Q: What surface does the binder cover on this target, the multimeric flavodoxin WrbA from Undibacterium?

Target: MSETSTVIIVGSSRSTGNTAELAIAIASKLKASIIDLNQYQIAPFDYEFRNRDDDFLTLMKQVLSFDRIILATPMYWYAPSAIMKTFMDRISDLLKVEKDLGRQLRSKKAALLGTGCDAIPAACFEQVFQLTFAYLGMAYQGMLYASCEKDFVHDQHLLAIERFTESLHAE

Starting binder: MEDKLEKKENFYLLKLLDKDGKDAFYILVPKLPDEKKIEEIFKEAVKATKKGASPAEVFELVQELVKKAR

In silico complex, binder last:
Amino acid sequence: MSETSTVIIVGSSRSTGNTAELAIAIASKLKASIIDLNQYQIAPFDYEFRNRDDDFLTLMKQVLSFDRIILATPMYWYAPSAIMKTFMDRISDLLKVEKDLGRQLRSKKAALLGTGCDAIPAACFEQVFQLTFAYLGMAYQGMLYASCEKDFVHDQHLLAIERFTESLHAE
Amino acid sequence: MEDKLEKKENFYLLKLLDKDGKDAFYILVPKLPDEKKIEEIFKEAVKATKKGASPAEVFELVQELVKKAR
């Protein structure tokens, strides 16, 4: 039985899309908690930190209580969704004005869930996250990408989901 | 194993069981202006799971109710 607590942060424009469906399937296997970024008011990064009182720090305090952080996003134009990228840009706050929180990311486990219409995601999609996690000192465990022609169909991804969640438990 | 609403320092955590009571999924919700609202949302989520709503349908319901409560 895994003792690693996991949170999945879903960043898509819709709460019901293919990314949320994939995240829920993974969360069921891992007993993970799911966060919808749409419920948080997170402003774009500000060099003068005038947005410090929005929801970003509150969200990070929630997330830092977990051992593993999984980011779930569709691939839009080879990149994370706008809402996910806005969240990621705000991680700079943890390196500049909230360094104690930023240090808590070190050694946490990280993974990525991606969705898209392409059969194979562009390599740059995953590389954005790999570099980000490495810079933060997190232990990246890999990506599951679900190619969805129209809608997420759980049975089409069942084996990949099982393989992915098993890989997270391997250490 | 039981459905549970946990009121943490910085968030609410909704533990929701499937209809067989064998598997759970967890929805994390930010603090709301009116704390009674989260209790109402939790009750609606539990009712939906008992009526057979899928985890995805329950997730959507919770997010819509949270948006209305903010």
């Amino acid at each position: 039985m895994s003792e690693t607590s996991t949170v999945i942060i879903v960043g898509s424009s819709r709460s019901t899309g293919n990314t949320a469906e994939l995240a829920i399937a993974i969360a069921s296997k891992l007993k993970a908690s799911i966060i919808d970024l749409n419920q948080y008011q997170i402003a774009p990064f500000d060099y003068e930190f005038r947005n410090r009182d929005d929801d970003f720090l509150t969200l990070m305090k929630q997330v830092l209580s977990f051992d593993r952080i999984i980011l779930a996003t569709p691939m839009y134009w080879y990149a994370p969704s706008a809402i996910m990228k806005t969240f990621m840009d705000r991680i700079s706050d943890l390196l500049k004005v909230e360094k104690d929180l930023g240090r808590q990311l070190r050694s946490k486990k990280a993974a990525l869930l991606g969705t898209g219409c392409d059969a194979i995601p562009a390599a740059c999609f995953e590389q954005v996250f790999q570099l980000t996690f490495a810079y933060l000192g997190m232990a990246y465990q890999g990506m599951l990408y679900a190619s969805c022609e129209k809608d997420f169909v759980h049975d089409q991804h069942l084996l990949a989901i099982e393989r992915f969640t098993e890989s997270l438990h391997a250490e | 194993m039981e459905d549970k609403l946990e009121k943490k320092e910085n968030f609410y955590l909704l533990k929701l069981l499937d209809k067989d009571g064998k598997d759970a999924f967890y929805i994390l919700v930010p603090k709301l202006p009116d704390e009674k609202k989260i209790e109402e949302i939790f009750k609606e989520a539990v009712k939906a799971t008992k009526k057979g709503a899928s985890p995805a349908e329950v997730f959507e319901l919770v997010q819509e109710l949270v948006k209305k409560a903010r």

A: It covers a strand, S33 to D36 of the target, with neighbouring loops and helices. The binder's third strand pairs with target I34, while its second helix runs from target T16 and I24 across to Q39. All structures here are computed rather than measured, as is every verdict on binding.

Q: Is binding impaired by the mutations F25W/E35D/F59L?

A: No, it's predicted to improve, and this design becomes the current lead. On the third strand, W25 gains contact with target I24. In the second helix, F59 lay against target A20, I24, I34 and D36; the smaller L59 keeps only I24. D35 stays off the interface. Sharing the greasy I24 between tryptophan and leucine may help, but no mutation is isolated.

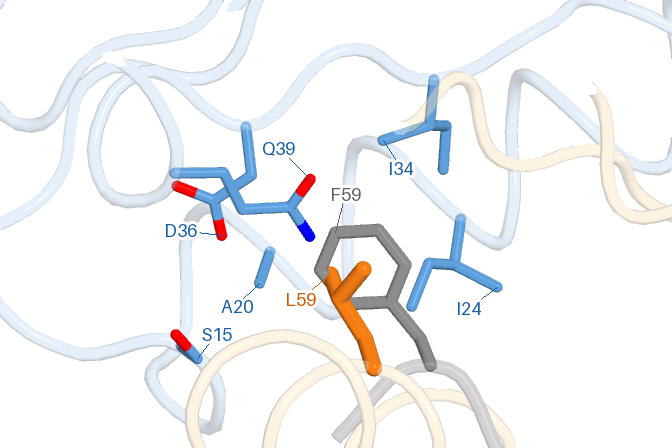
F59L beside target A20, I24, I34 and D36, with the old side chain gray, the new one orange and target residues blue. Dashes in these pictures mark polar contacts in a single prediction; the text counts only contacts that most of the models share.

Q: Would E9K/E60D/Q63Y make a stronger or weaker binder?

A: Much weaker, by prediction, with no reliable pose. Loop residue E9 had no steady contact, while in the second helix E60 touched target S15 and T16, and Q63 touched Q39. A bulky tyrosine might crowd that spot, though the blame can't be assigned.

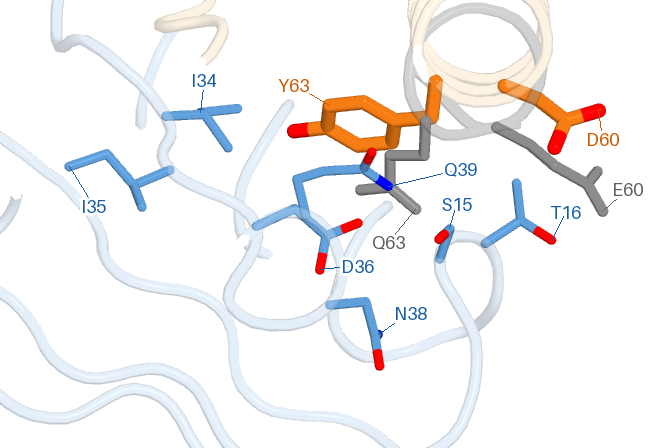
Q63Y and E60D near target S15, T16, N38 and Q39.

Q: How does Q63K/V66I/R70Y fare against the current lead?

A: Far worse in the prediction, which finds no dependable placement. Q63 and, faintly, V66 touched target Q39. The terminal R70 hydrogen-bonded to that residue's backbone and formed a salt bridge with target D55. Tyrosine can't supply the charge, which is one possible cause.

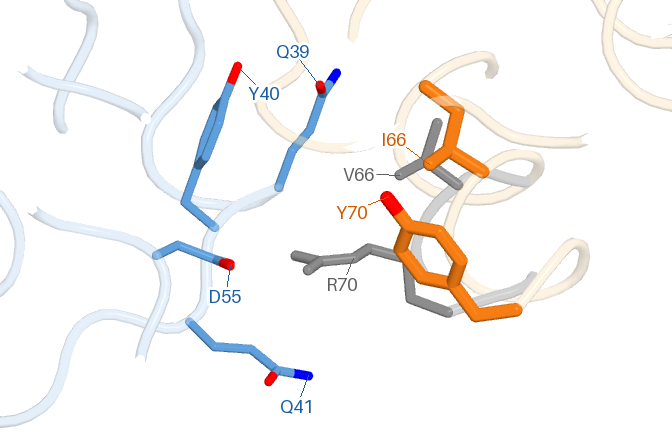
R70Y and V66I, laid onto the earlier design's pose, near target Q39 and D55.

Q: Which binds more tightly, E44K or the current lead?

A: E44K is predicted to, and it is carried forward. This first-helix position has no steady target contact with either charge, so the contacts don't explain the gain.

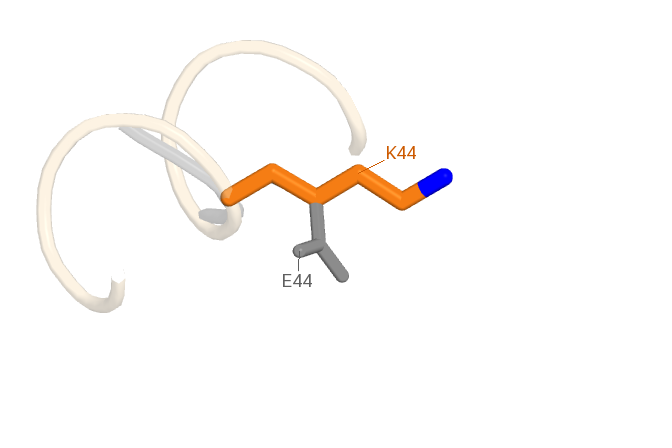
E44K, with no target residue close enough to draw.

Q: Does Q63A impair binding?

A: No, modelled binding is enhanced, and the mutation is kept. Q63 rested against target N38 and Q39; alanine only grazes these, S15 and D36. Binder K67 now reaches target N38, while Y26 loses target K31 and A32. A small side chain may let the helix settle more comfortably.

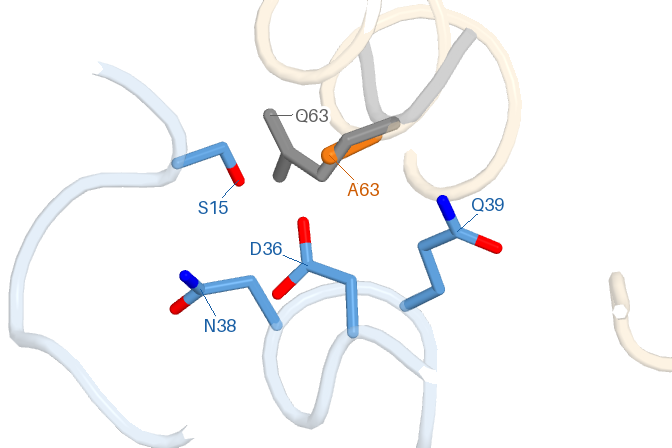
Q63A among target S15, D36, N38 and Q39.

Q: And with A63H, stronger or weaker?

A: Much weaker, as computed. Histidine contacts target N38 and Q39 and hydrogen-bonds to the N38 backbone, but binder V66 and K67 lose their hold on those residues. Bulk here seems to cost more than a hydrogen bond repays.

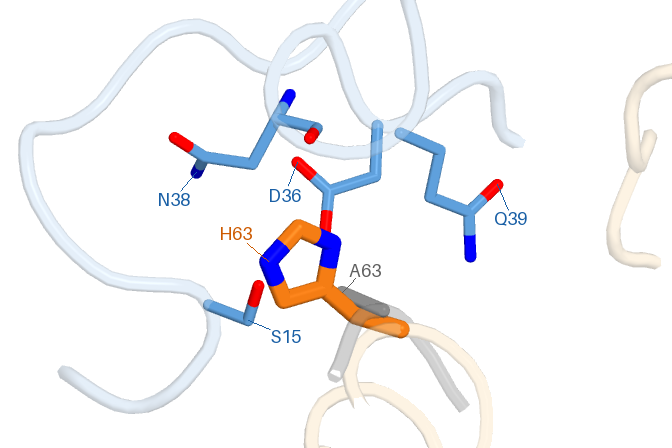
A63H beside target N38 and Q39.

Q: How does P30Q/P55V/A56S fare?

A: Far worse, with no trustworthy predicted pose. Loop residue P30 sat against target Q39 and Y40, and in the second helix P55 met target I24 and A56 met E21. Replacing both prolines could loosen the binder's shape as well as its packing, but the effects aren't separable.

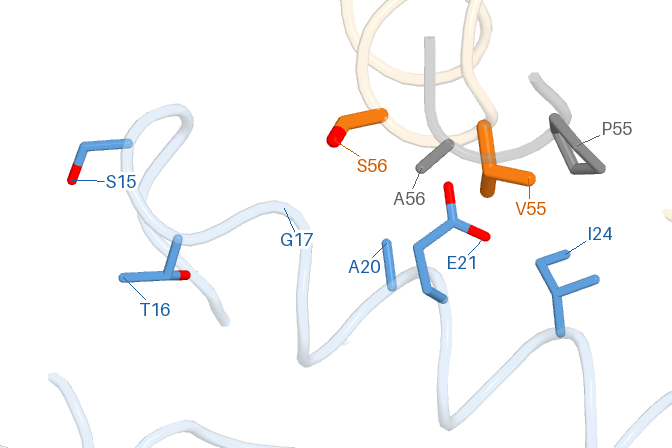
A56S and P55V near target A20, E21 and I24.

Q: Compare L28I/P30V/V66T with the current lead: which binds more tightly?

A: The lead, by a wide predicted margin. On the third strand, I28 keeps leucine's contacts with target S33, I35 and F66, and its backbone bonds to I34 and Y40. V30 trades target Q39 for T58, T66 only brushes Q39, and binder E60 leaves target S15 and T16. A looser fit around Q39 may contribute.

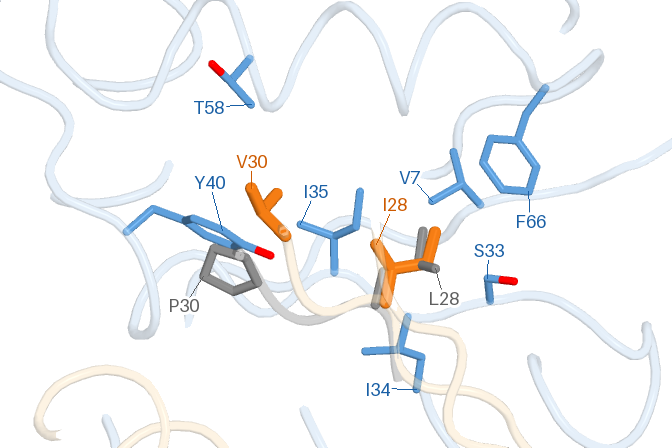
L28I and P30V near target I35, Y40, T58 and F66.

Q: Is binding impaired by E60L?

A: No, it's predicted to be preserved, and the lead stays. E60 has a salt bridge with target R14, a hydrogen bond to T16 and contact with S15. Leucine keeps only S15, while binder S54 gains a hydrogen bond to target E21, possibly compensating.

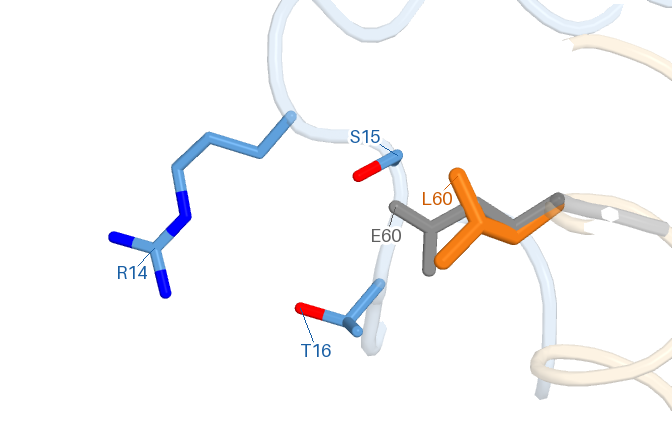
E60L beside target R14, S15 and T16.

Q: Would E60Q be stronger or weaker?

A: Neither; computed binding is comparable. Glutamine gives up the salt bridge, hydrogen-bonds to target S15 and still touches T16. Together with leucine, this suggests the charge is dispensable, perhaps because water competes for such pairings.

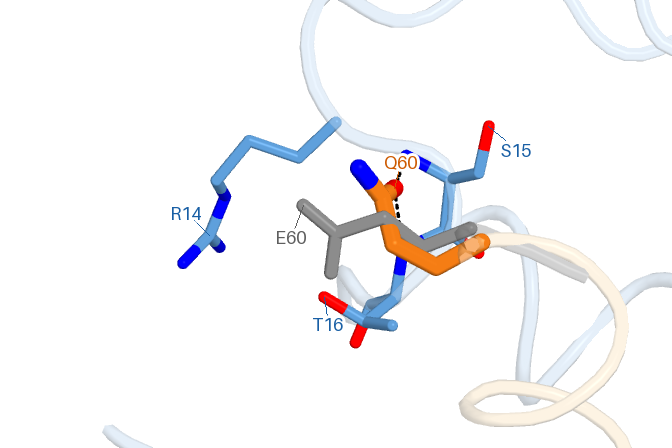
Q60, from E60Q, near target R14, S15 and T16.

Q: How does V62H fare?

A: It's predicted to fare worse. This second-helix valine just skimmed target Q39. Histidine hydrogen-bonds to it, but binder E60 loses target T16. The larger polar ring may disturb how the helix sits.

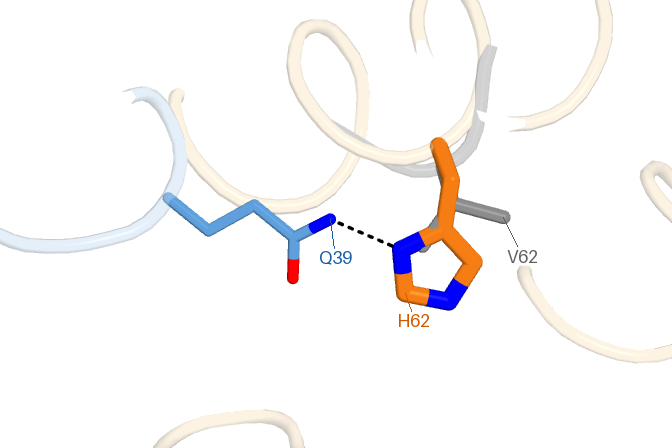
V62H next to target Q39.

Q: Which is tighter, D23N/A24Q/I27L or the current lead?

A: Neither; the predictions look equivalent, so the lead is unchanged. Loop position 23 still grazes target S28, and on the third strand Q24 loses alanine's faint touch there. L27 rests more firmly on target I34 than isoleucine did, with no net gain for the set.

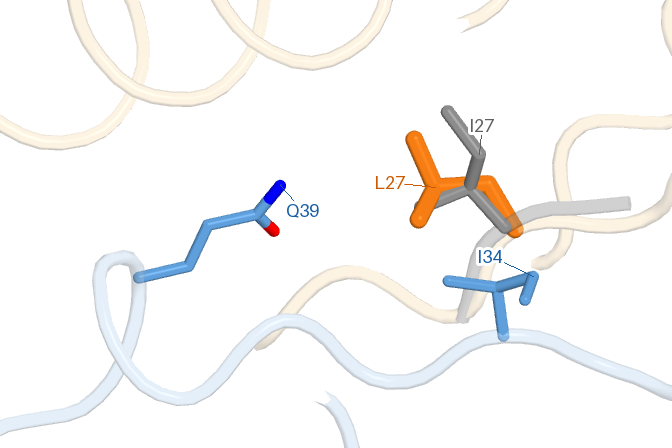
I27L near target I34 and Q39.

Q: Does L28F/P30F/L59F impair binding?

A: Yes, severely in the prediction, which yields no convincing pose. L28 fitted against target S33, I35 and F66, P30 against Q39 and Y40, and L59 against D36. The added rings may overfill the interface, although the starting binder did accommodate F59.

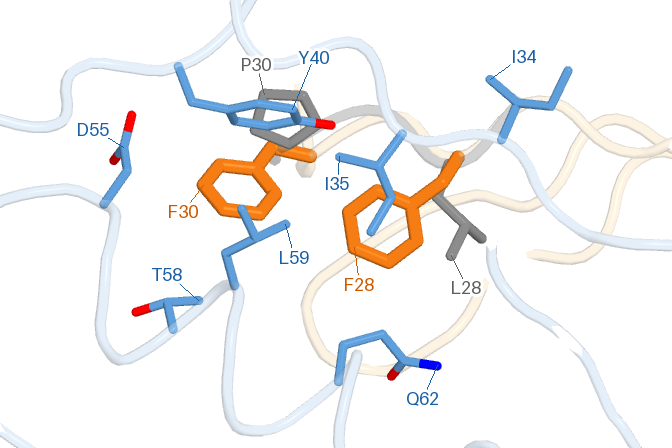
L28F and P30F near target I35, Y40, T58 and Q62.

Q: Would you call E57R stronger or weaker?

A: Neither, as modelled, and it isn't adopted. Both side chains only skim target T16 from the second helix, which probably explains why reversing the charge matters so little.

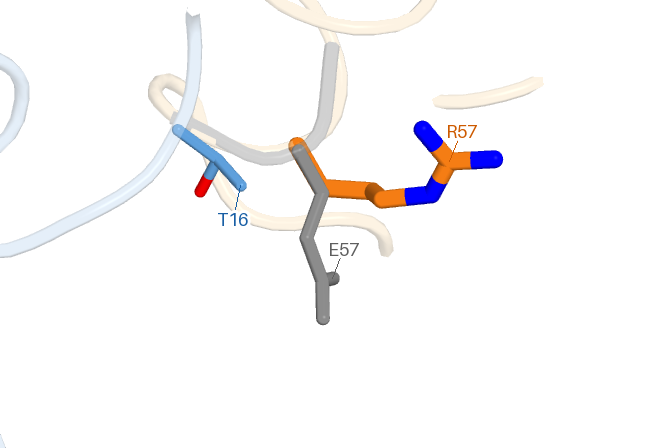
E57R near target T16.

Q: How does P30K compare with the current lead?

A: Its predicted binding is worse. Lysine keeps target Y40 and adds a salt bridge to D55, but both it and binder V66 lose target Q39. Proline's compact, rigid ring apparently suits this loop better than a flexible, charged chain.

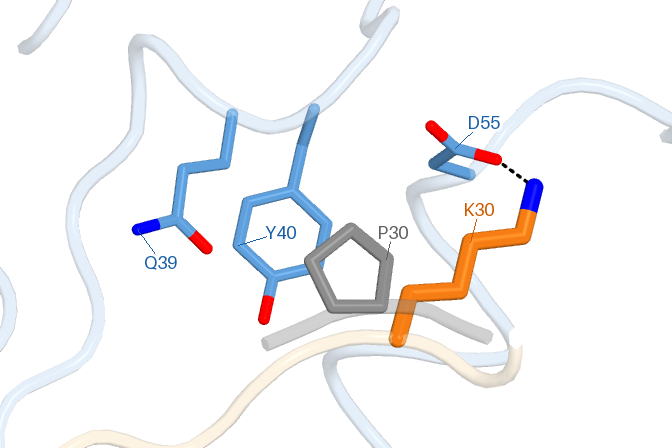
P30K beside target Q39, Y40 and D55.

Q: Between A56V and the current lead, which binds more tightly?

A: They look equivalent in the prediction, so alanine stays. Valine extends the contact from target E21 to T16, A20 and I24, but binder L59 loses target D36, and E60 loses its hydrogen bond to T16. These changes may cancel.

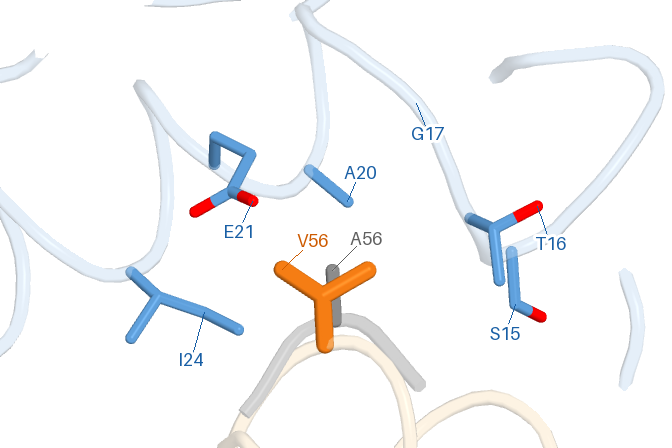
A56V among target T16, A20, E21 and I24.

Q: Is binding impaired by L59Q?

A: Yes, the predicted loss is large. Leucine lay against target D36; glutamine instead hydrogen-bonds to the S15 backbone. With target A20, I24 and I34 nearby, the site is largely nonpolar, and burying an amide there is probably costly.

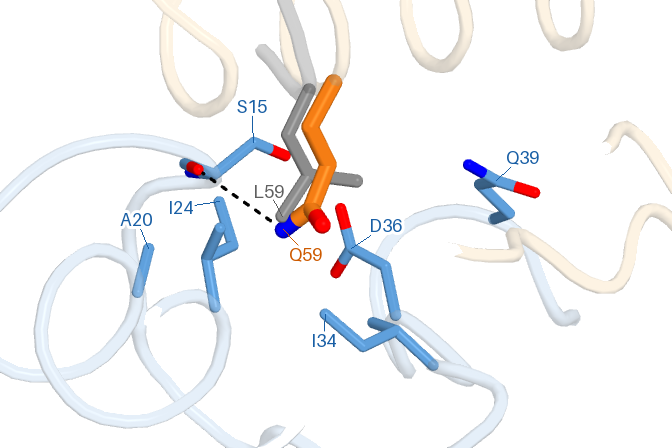
L59Q near target S15, A20, I24, I34 and D36.

Q: Would Y26A be stronger or weaker?

A: Neither; predicted binding is comparable, and the lead stands. Alanine loses the ring's contact with target S33 but keeps the backbone pairing with I34. Binder E60 leaves target S15 and T16, while S54 and A56 gain target E21 and G17. The backbone seems to matter more here than the side chain.

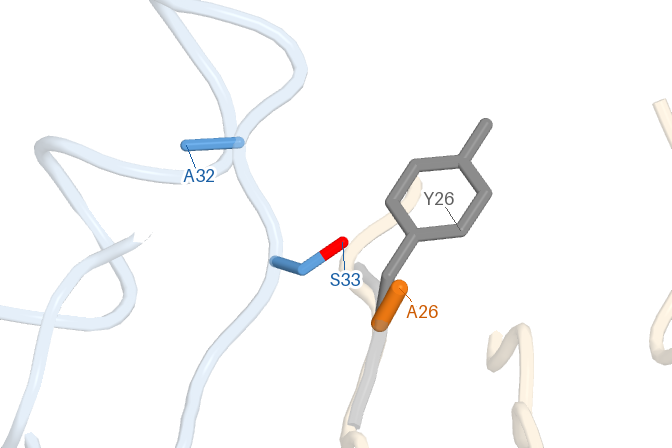
Y26A beside target A32 and S33.

Q: Which design is best overall?

A: The one carrying F25W/E35D/E44K/F59L/Q63A. It is predicted to bind far better than the start, with a confidently modelled interface.

Final binder: MEDKLEKKENFYLLKLLDKDGKDAWYILVPKLPDDKKIEEIFKKAVKATKKGASPAEVLELVAELVKKAR

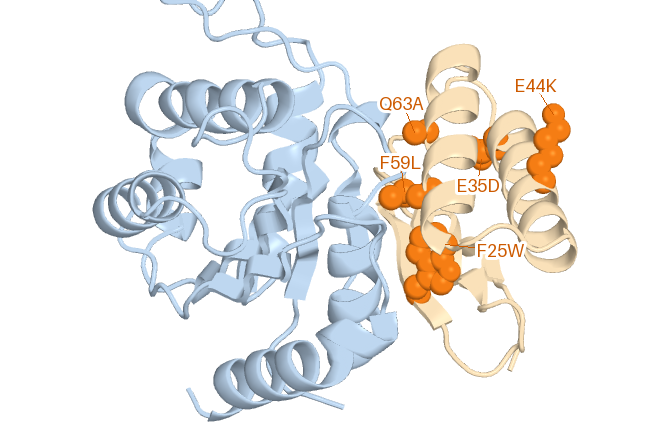
The final complex, with the target pale blue, the binder pale orange and side chains that differ from the start as orange spheres.

Q: What does this target want from a binder?

A: The predictions favor a strand whose backbone pairs with target I34 through binder positions 26 and 28, with L28 against target I35 and F66, and W25 and P55 on target I24. They favor nonpolar leucine at 59, small alanine at 63 and proline at 30. V66, K67 and R70 cover target N38, Q39 and D55, though none is tested alone. K44 is favored for reasons the contacts don't show.

Binder positions 26, 56, 57 and 60 tolerate the single substitutions tried. The ones to avoid are glutamine at 59, histidine at 62 or 63, and lysine at 30: each adds a hydrogen bond or salt bridge, yet lowers predicted binding.